Side-chain changes in a minibinder against a DUF4783 protein

The starting design was a helical minibinder of 90 residues, with its first two helices lying across the strands of its target, a DUF4783 domain-containing protein from a Saprospiraceae bacterium. Nothing was tested at the bench: every structure and every effect on binding came from a model.

Starting binder: DEEEEEKEEALDLAKWFVEFLKSSNEEYSESQVKRLRPMIDSFPEEVGKLLGKELVKEVKEKVKDKKKAKFLISKIIEYYEERFGEKIEV

Target: MRLPLIVVLSIFGLSAQTQGFSNFLDLMRKSDLNSMAEMMDQRMQYCFNDQIEIADKSVVIKALKAFLDRNVPKSIQPVHKGNSKGDDSSFTIATMESLNGRKYRIYLYGEAVHSKFLIKELRIDPL

The two are predicted to dock like this:
Amino acid sequence: MRLPLIVVLSIFGLSAQTQGFSNFLDLMRKSDLNSMAEMMDQRMQYCFNDQIEIADKSVVIKALKAFLDRNVPKSIQPVHKGNSKGDDSSFTIATMESLNGRKYRIYLYGEAVHSKFLIKELRIDPL
Amino acid sequence: DEEEEEKEEALDLAKWFVEFLKSSNEEYSESQVKRLRPMIDSFPEEVGKLLGKELVKEVKEKVKDKKKAKFLISKIIEYYEERFGEKIEV
């Protein structure tokens, strides 16, 4: 008698999405850009300072490096999260305080694709 | 009170998301609407209903492309009714 596949997939899906955002935010706190790039989709939608762009993740990482060089994280706190029913998509929203005193809202959007959680959108807005 | 603060957060998020949807280069993509579903699903029922109504309002006010606005509104309505089992009143 085989265990139902649905139960196994549900457990992995929820754990992968929660761990994915937590891991990405931890990497952001450390400015570990190489590890962050491994969690990103090859084509990303991103927005720093009101300009939404779609680009290869290498462009996004370069922009993110520039942002984190100017805004060294003091703290990043998740404040809200959500996932869709049945779509394997989720988001988290965090607040970041920089050592320079500036504050930001971070939006991350991701999807689980073939059991791998990928970040597909990163937005950072000033608060 | 914590519920009132959560309602205020939901309204702020609705305004924030519509600004992003308004400025997206994607005109009618399914990927835009995938961002709406987890947001509508993420709040407790009363707050989620408020969020859904605010999303429709913000799209009507801020999304100038009529085809894009109509598409987004139709998807917000679809997700709202699917989650809450009632017609959205906007």

On the binder's first helix, W16 lay among target I93, R105, Y107 and D125, flanked by binder L13, F17 and F20. On the second, R35 paired with target E121, and P38 sat against target N83, S84, S90 and F91. Each variant was made from the parent, the best design up to that point, and compared with it.

The first variant, N25P+M39L, came out ahead in the prediction. In the binder's connecting loop, N25 had lacked a steady partner, whereas proline rested on target I54. On the second helix, leucine packed against target F91, which methionine had only grazed. Binder Y28 also reached target I54, and Q32 gained a hydrogen bond to target Q45. Covering more nonpolar surface plausibly helped, and this variant became the parent.

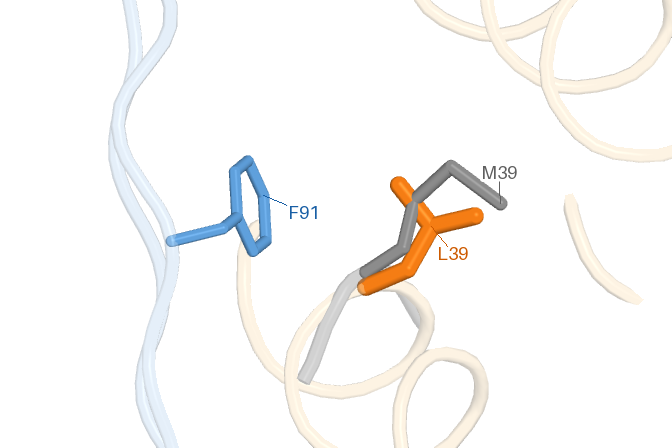
M39L beside target F91, with the old side chain gray, the new one orange and the target's residues blue. Dashes in these pictures mark polar contacts in a single prediction; the text goes by what most predictions agree on, which may be fewer bonds.

R35I+R37H+L39Q+S42M was predicted to be very damaging. In the parent, the two arginines formed salt bridges with target E121 and D87, L39 lay on target F91, and S42 hydrogen-bonded to target H80. The variant could not be placed reliably, perhaps because it gave up both charge pairs and made a nonpolar contact polar.

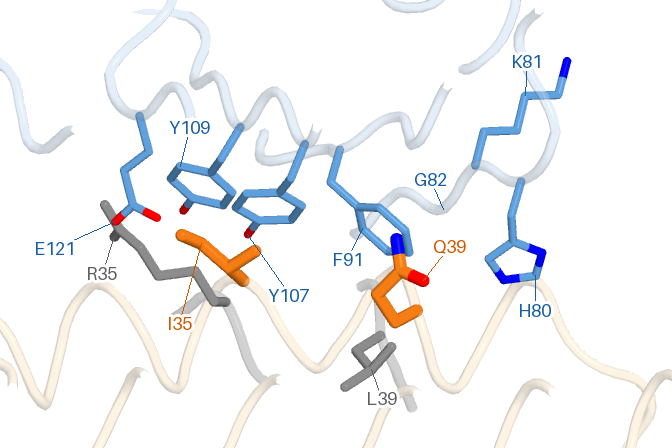
R35I and L39Q, laid onto the parent's pose, near target F91, Y109 and E121.

The calculation strongly disfavored F20Y+Q32N+R35K+L39E. No dependable pose emerged. The first three changes were conservative, though they altered side chains that met target R123, Q45 and E121. Glutamate at 39 would put a charge where leucine had covered the ring of target F91, a likely cost that was not tested alone.

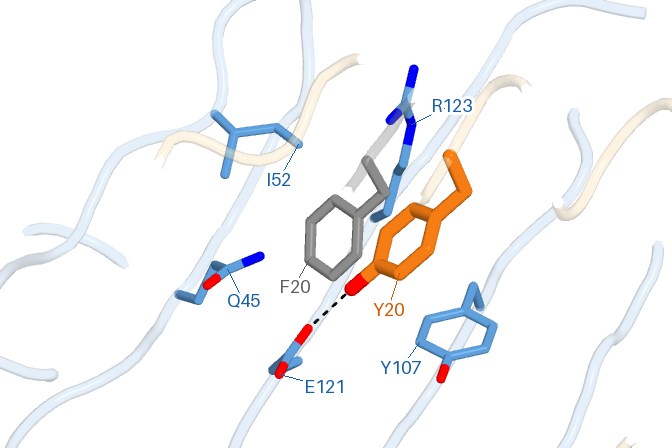
F20Y among target I52, Y107, E121 and R123.

With W16Y+E19S+S24A+Q32V, predicted binding was improved. Tyrosine kept the tryptophan's contacts, including the hydrogen bond to target D125, and added target I93, while binder F17 gained target F91. S19 only brushed target R123, and A24 and V32 both lost hydrogen bonds to target Q45. Better seating of the first helix may have outweighed those losses. All four changes were carried forward.

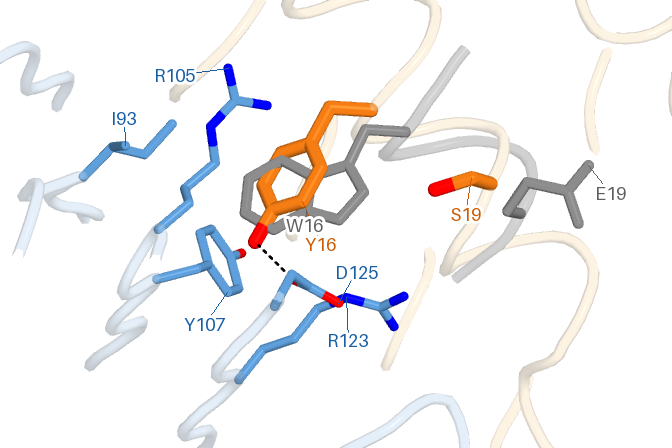
W16Y and E19S with target I93, R105, Y107, R123 and D125.

L13I+F17W+F20L+P25N was expected to hurt. Isoleucine at 13 kept target H80 but lost I93. Where F17 had packed against target F91 and Y107, the larger tryptophan scarcely reached Y107, and asparagine at 25 let go of target I54. Leucine at 20 retained both its partners, so the cost more likely came from the thinner packing elsewhere.

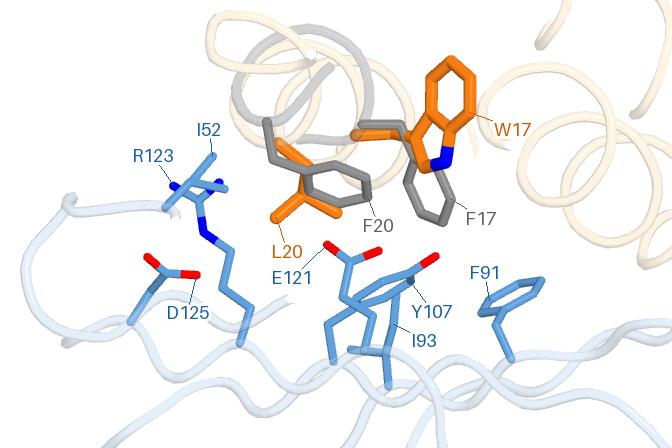
F20L and F17W near target F91, Y107 and R123.

Y16F+F17H+P38Q+D41S fell far behind in the prediction. The model found no convincing arrangement, leaving only the parent's contacts as clues. Phenylalanine lacks the hydroxyl with which Y16 could bond to target D125, histidine is more polar than F17, and a flexible glutamine replaced the compact proline nestled against target N83, S84, S89, S90 and F91.

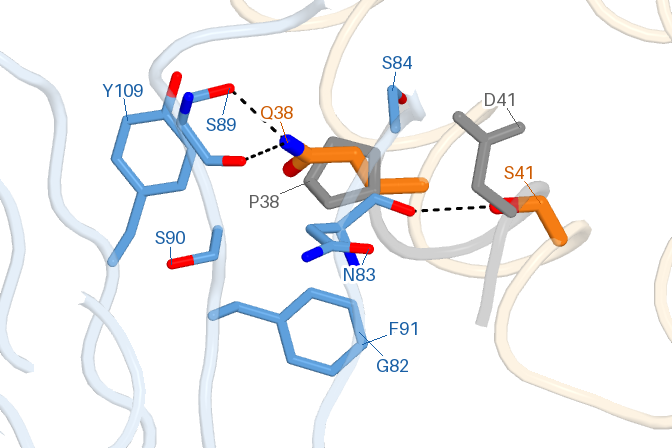
P38Q and D41S beside target N83, S84, S89, S90 and F91.

For P25K+K34P+L39I+D41T, predicted binding was sharply reduced. The changes removed the proline that lay on target I54 and the lysine that paired with target E111, and the resulting pose was uncertain. Proline cannot donate a backbone hydrogen bond, so placing another in the second helix may also have distorted it.

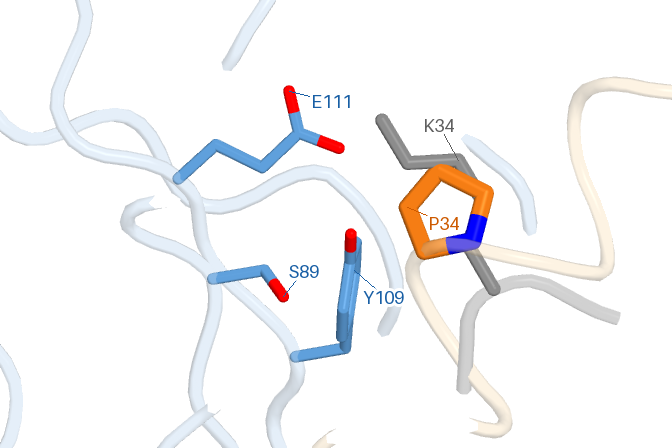
K34P near target S89, Y109 and E111.

D12E+F43K was predicted to be tolerated, with no clear gain or loss. Position 12 lost its salt bridge to target R105, and position 43 no longer leaned on target H80, while binder S42 traded its hydrogen bond to that histidine for contact with target G82. Those lost contacts appeared dispensable here. The parent stayed as it was.

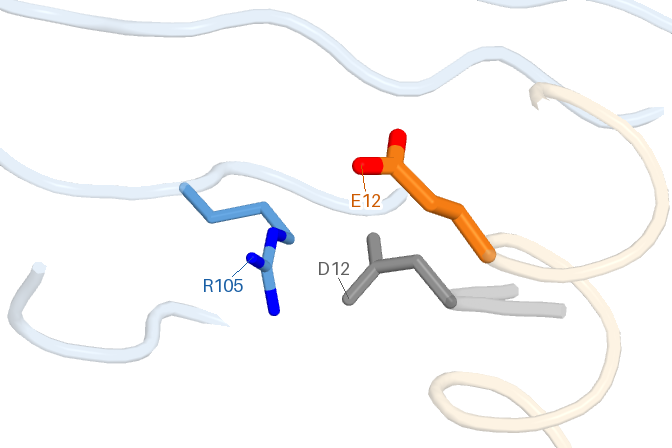
D12E next to target R105.

F17N+F20T+P25L+Y28W was disfavored by the calculation. Asparagine at 17 kept target F91 but lost Y107, while threonine at 20 still met target Y107 and R123 with a smaller side chain. Neither new loop residue held target I54, although both are hydrophobic, suggesting that shape mattered there as well as nonpolar character.

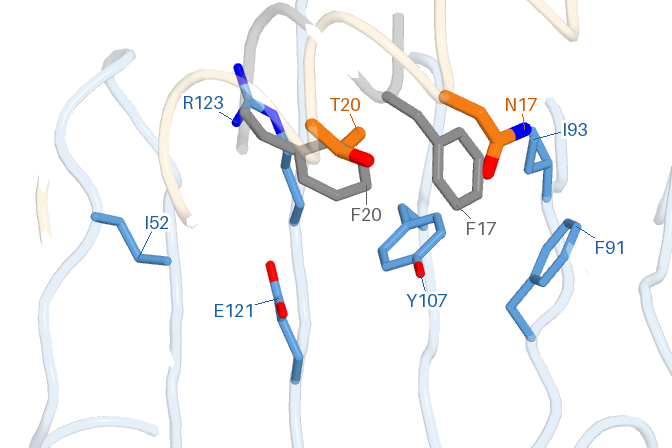
F20T and F17N with target F91, Y107 and R123.

The pair E9V+F17S was expected to hurt badly. Valine could not replace the hydrogen bond from binder E9 to target H80, and serine made no lasting contact where F17 had spanned target F91 and Y107. Binder Y16 also lost target I93 and R105, and D12 came near the like charge of target D125. The disturbance seemed to spread along the first helix.

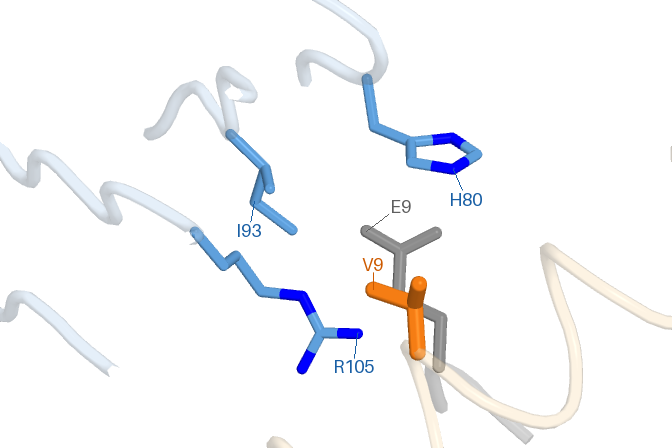
E9V, with the parent laid onto the new pose, near target H80, I93 and R105.

Y16R+F20L+P25N+P38L came out far behind in the prediction. The binder shifted. Arginine at 16 kept target I93 and Y107 but lost the bond to D125, possibly repelled by target R105 and R123. Positions 20 and 25 lost their partners. Leucine at 38 kept all of proline's and added target Y109, so touching more residues at one spot did not rescue the variant.

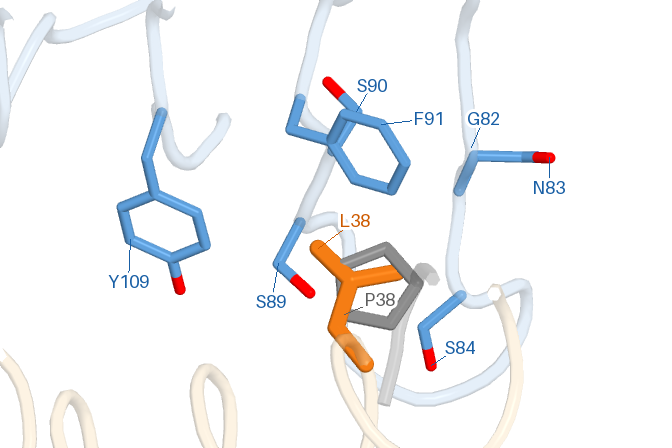
P38L against target N83, S84, S89, S90, F91 and Y109.

Predicted binding was reduced by F20H+P25L+R37K+L39F. Histidine at 20 made hydrogen bonds to target Y107 and E121, lysine kept the salt bridge to target D87, and F39 still met target F91. However, binder F17 lost that ring, and L25 left target I54. The new polar bonds apparently did not repay the lost packing.

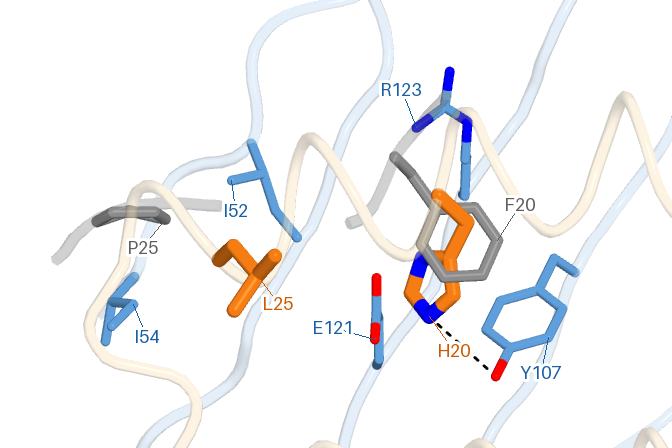
F20H and P25L with target I54, Y107, E121 and R123.

Y16H+A24K+Y28L+P38S was heavily disfavored by the calculation. No trustworthy complex was obtained. The binder's two most widely connected residues, Y16 and P38, were replaced together, along with the Y28 ring on target I54, which may have loosened both helices and the loop at once.

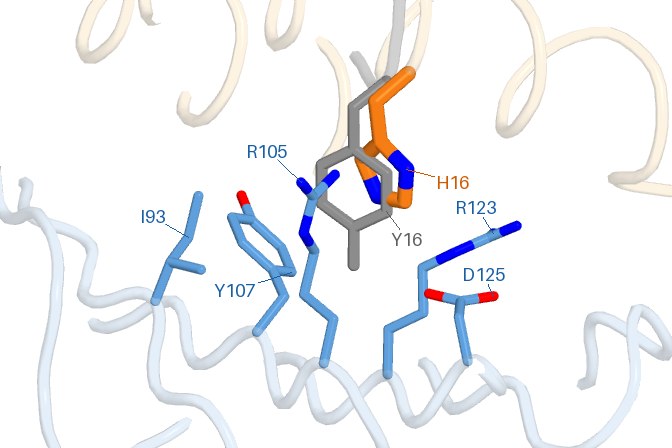
Y16H, laid onto the parent's pose, among target I93, R105, Y107 and D125.

D12E+V32Q+R37K+S42A was predicted to be advantageous. Glutamine at 32 restored the hydrogen bond to target Q45, and this time glutamate at 12 kept the salt bridge to target R105. K37 lay against target S84 and D87 without arginine's salt bridge, A42 gave up the bond to target H80, and binder K34 lost target E111. With so much lost, the contacts do not readily explain the gain. This variant became the parent.

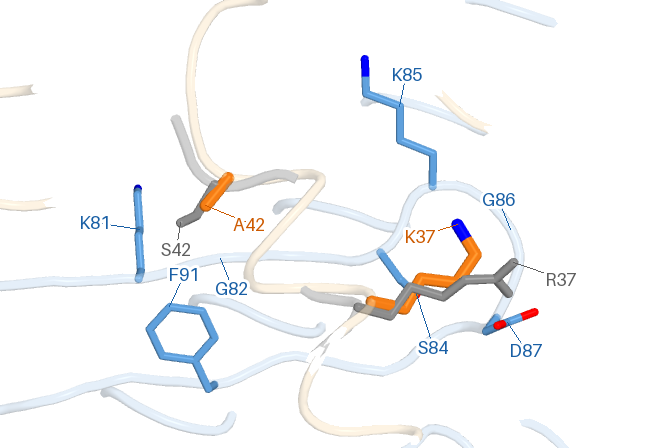
S42A and R37K near target K81, G82, S84, D87 and F91.

L13V+F20I+P25Y+K37R greatly reduced predicted binding. In a shifted pose, valine hardly reached target H80, isoleucine lost target R123, and arginine only skimmed target S84 and D87. Neither Y25 nor Y28 of the binder held target I54, and R35 approached the positive charge of target K120. The new side chains seemed unable to support the parent's seating.

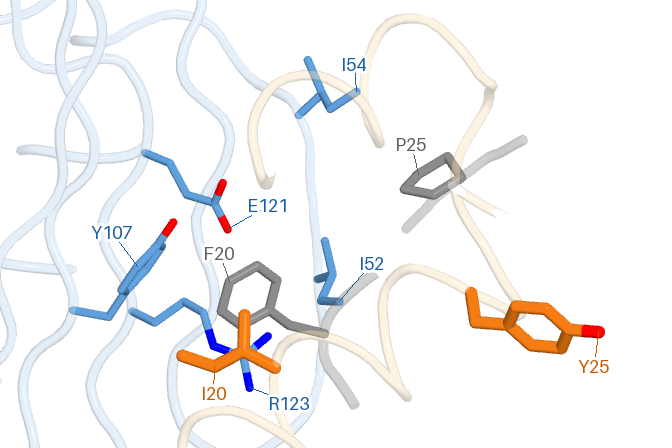
F20I and P25Y beside target I52, I54, Y107 and R123.

The prediction put E12D+Y16F+P25S+P38L far behind the parent. Its placement was unresolved. Aspartate at 12 had served in earlier parents, so suspicion falls more on losing the Y16 hydroxyl near target D125 and the two prolines that had rested on target I54 and F91.

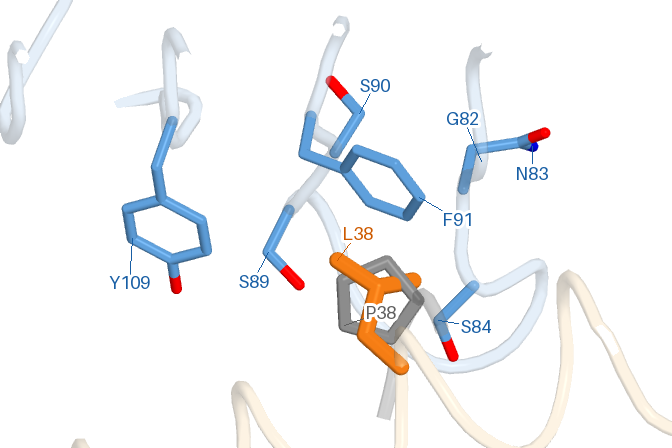
P38L near target N83, S84, S90 and F91.

Y16W+F17W+S23M+L39V was predicted to be severely damaging. W16 still bonded to target D125 but exchanged I93 for R123, and W17 kept target Y107 while losing F91. M23 reached target D50, and V39 stayed on target F91. Adjacent tryptophans may have been too bulky, but these modest contact changes do not account for so large a drop.

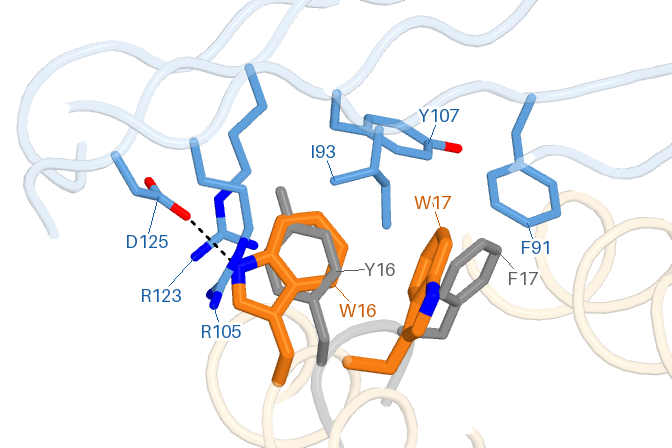
Y16W and F17W among target F91, I93, R105, Y107 and D125.

E12K+Y16R+P38L+L39F was expected to hurt a great deal. The model could not settle on a pose. Positive charges replaced the binder's E12 and Y16, both neighbors of target R105, making repulsion plausible, while two larger side chains would have had to fit beside target F91.

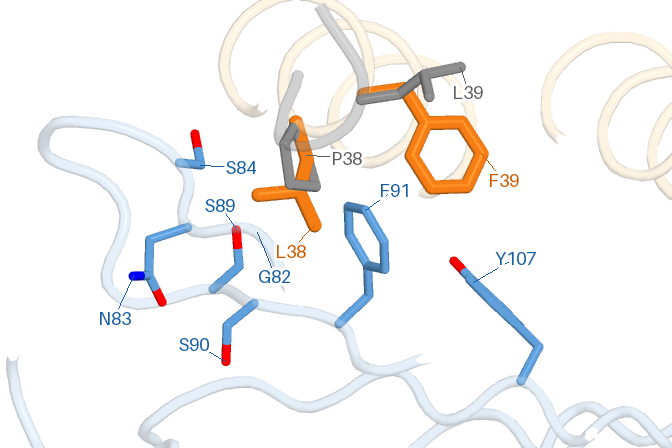
P38L and L39F with target N83, S84, F91 and Y107.

The best design overall was therefore the one produced by D12E+V32Q+R37K+S42A. It differed from the start by D12E+W16Y+E19S+S24A+N25P+R37K+M39L+S42A, position 32 having returned to glutamine. Its predicted binding was much improved over the start, and its interface was modelled with confidence.

Final binder: DEEEEEKEEALELAKYFVSFLKSAPEEYSESQVKRLKPLIDAFPEEVGKLLGKELVKEVKEKVKDKKKAKFLISKIIEYYEERFGEKIEV

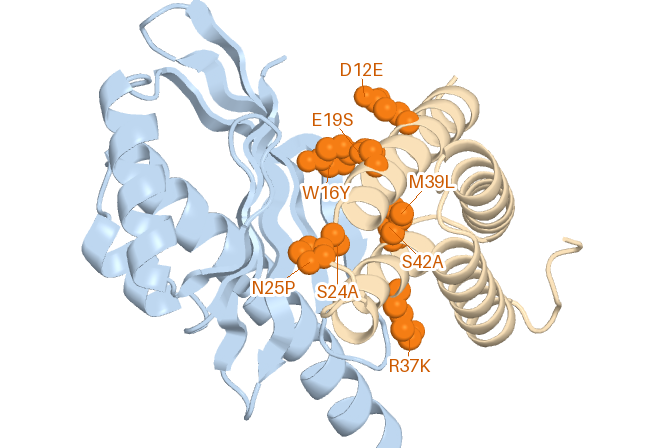
The whole final complex, with the target pale blue, the binder pale orange and side chains that differ from the start as orange spheres.

Because changes always came in groups, the preferences at single positions are inferences. On the binder's first helix, the predictions favor an aromatic cluster over target Y107: tyrosine at 16, which also bonds to target D125, and phenylalanines at 17 and 20, reaching target F91 and R123. In the loop they favor P25 and Y28 on target I54. On the second helix they favor a compact proline at 38 against target N83, S84 and S89 to F91, with leucine at 39 on that same ring.

Around this core, the favored design offers polar partners: E9 for target H80, an acid at 12 for target R105, Q32 for target Q45 and R35 for target E121. The predictions argue against positive charge near target R105, tryptophan or small polar residues at 17, polar or charged residues at 39, and replacing either proline.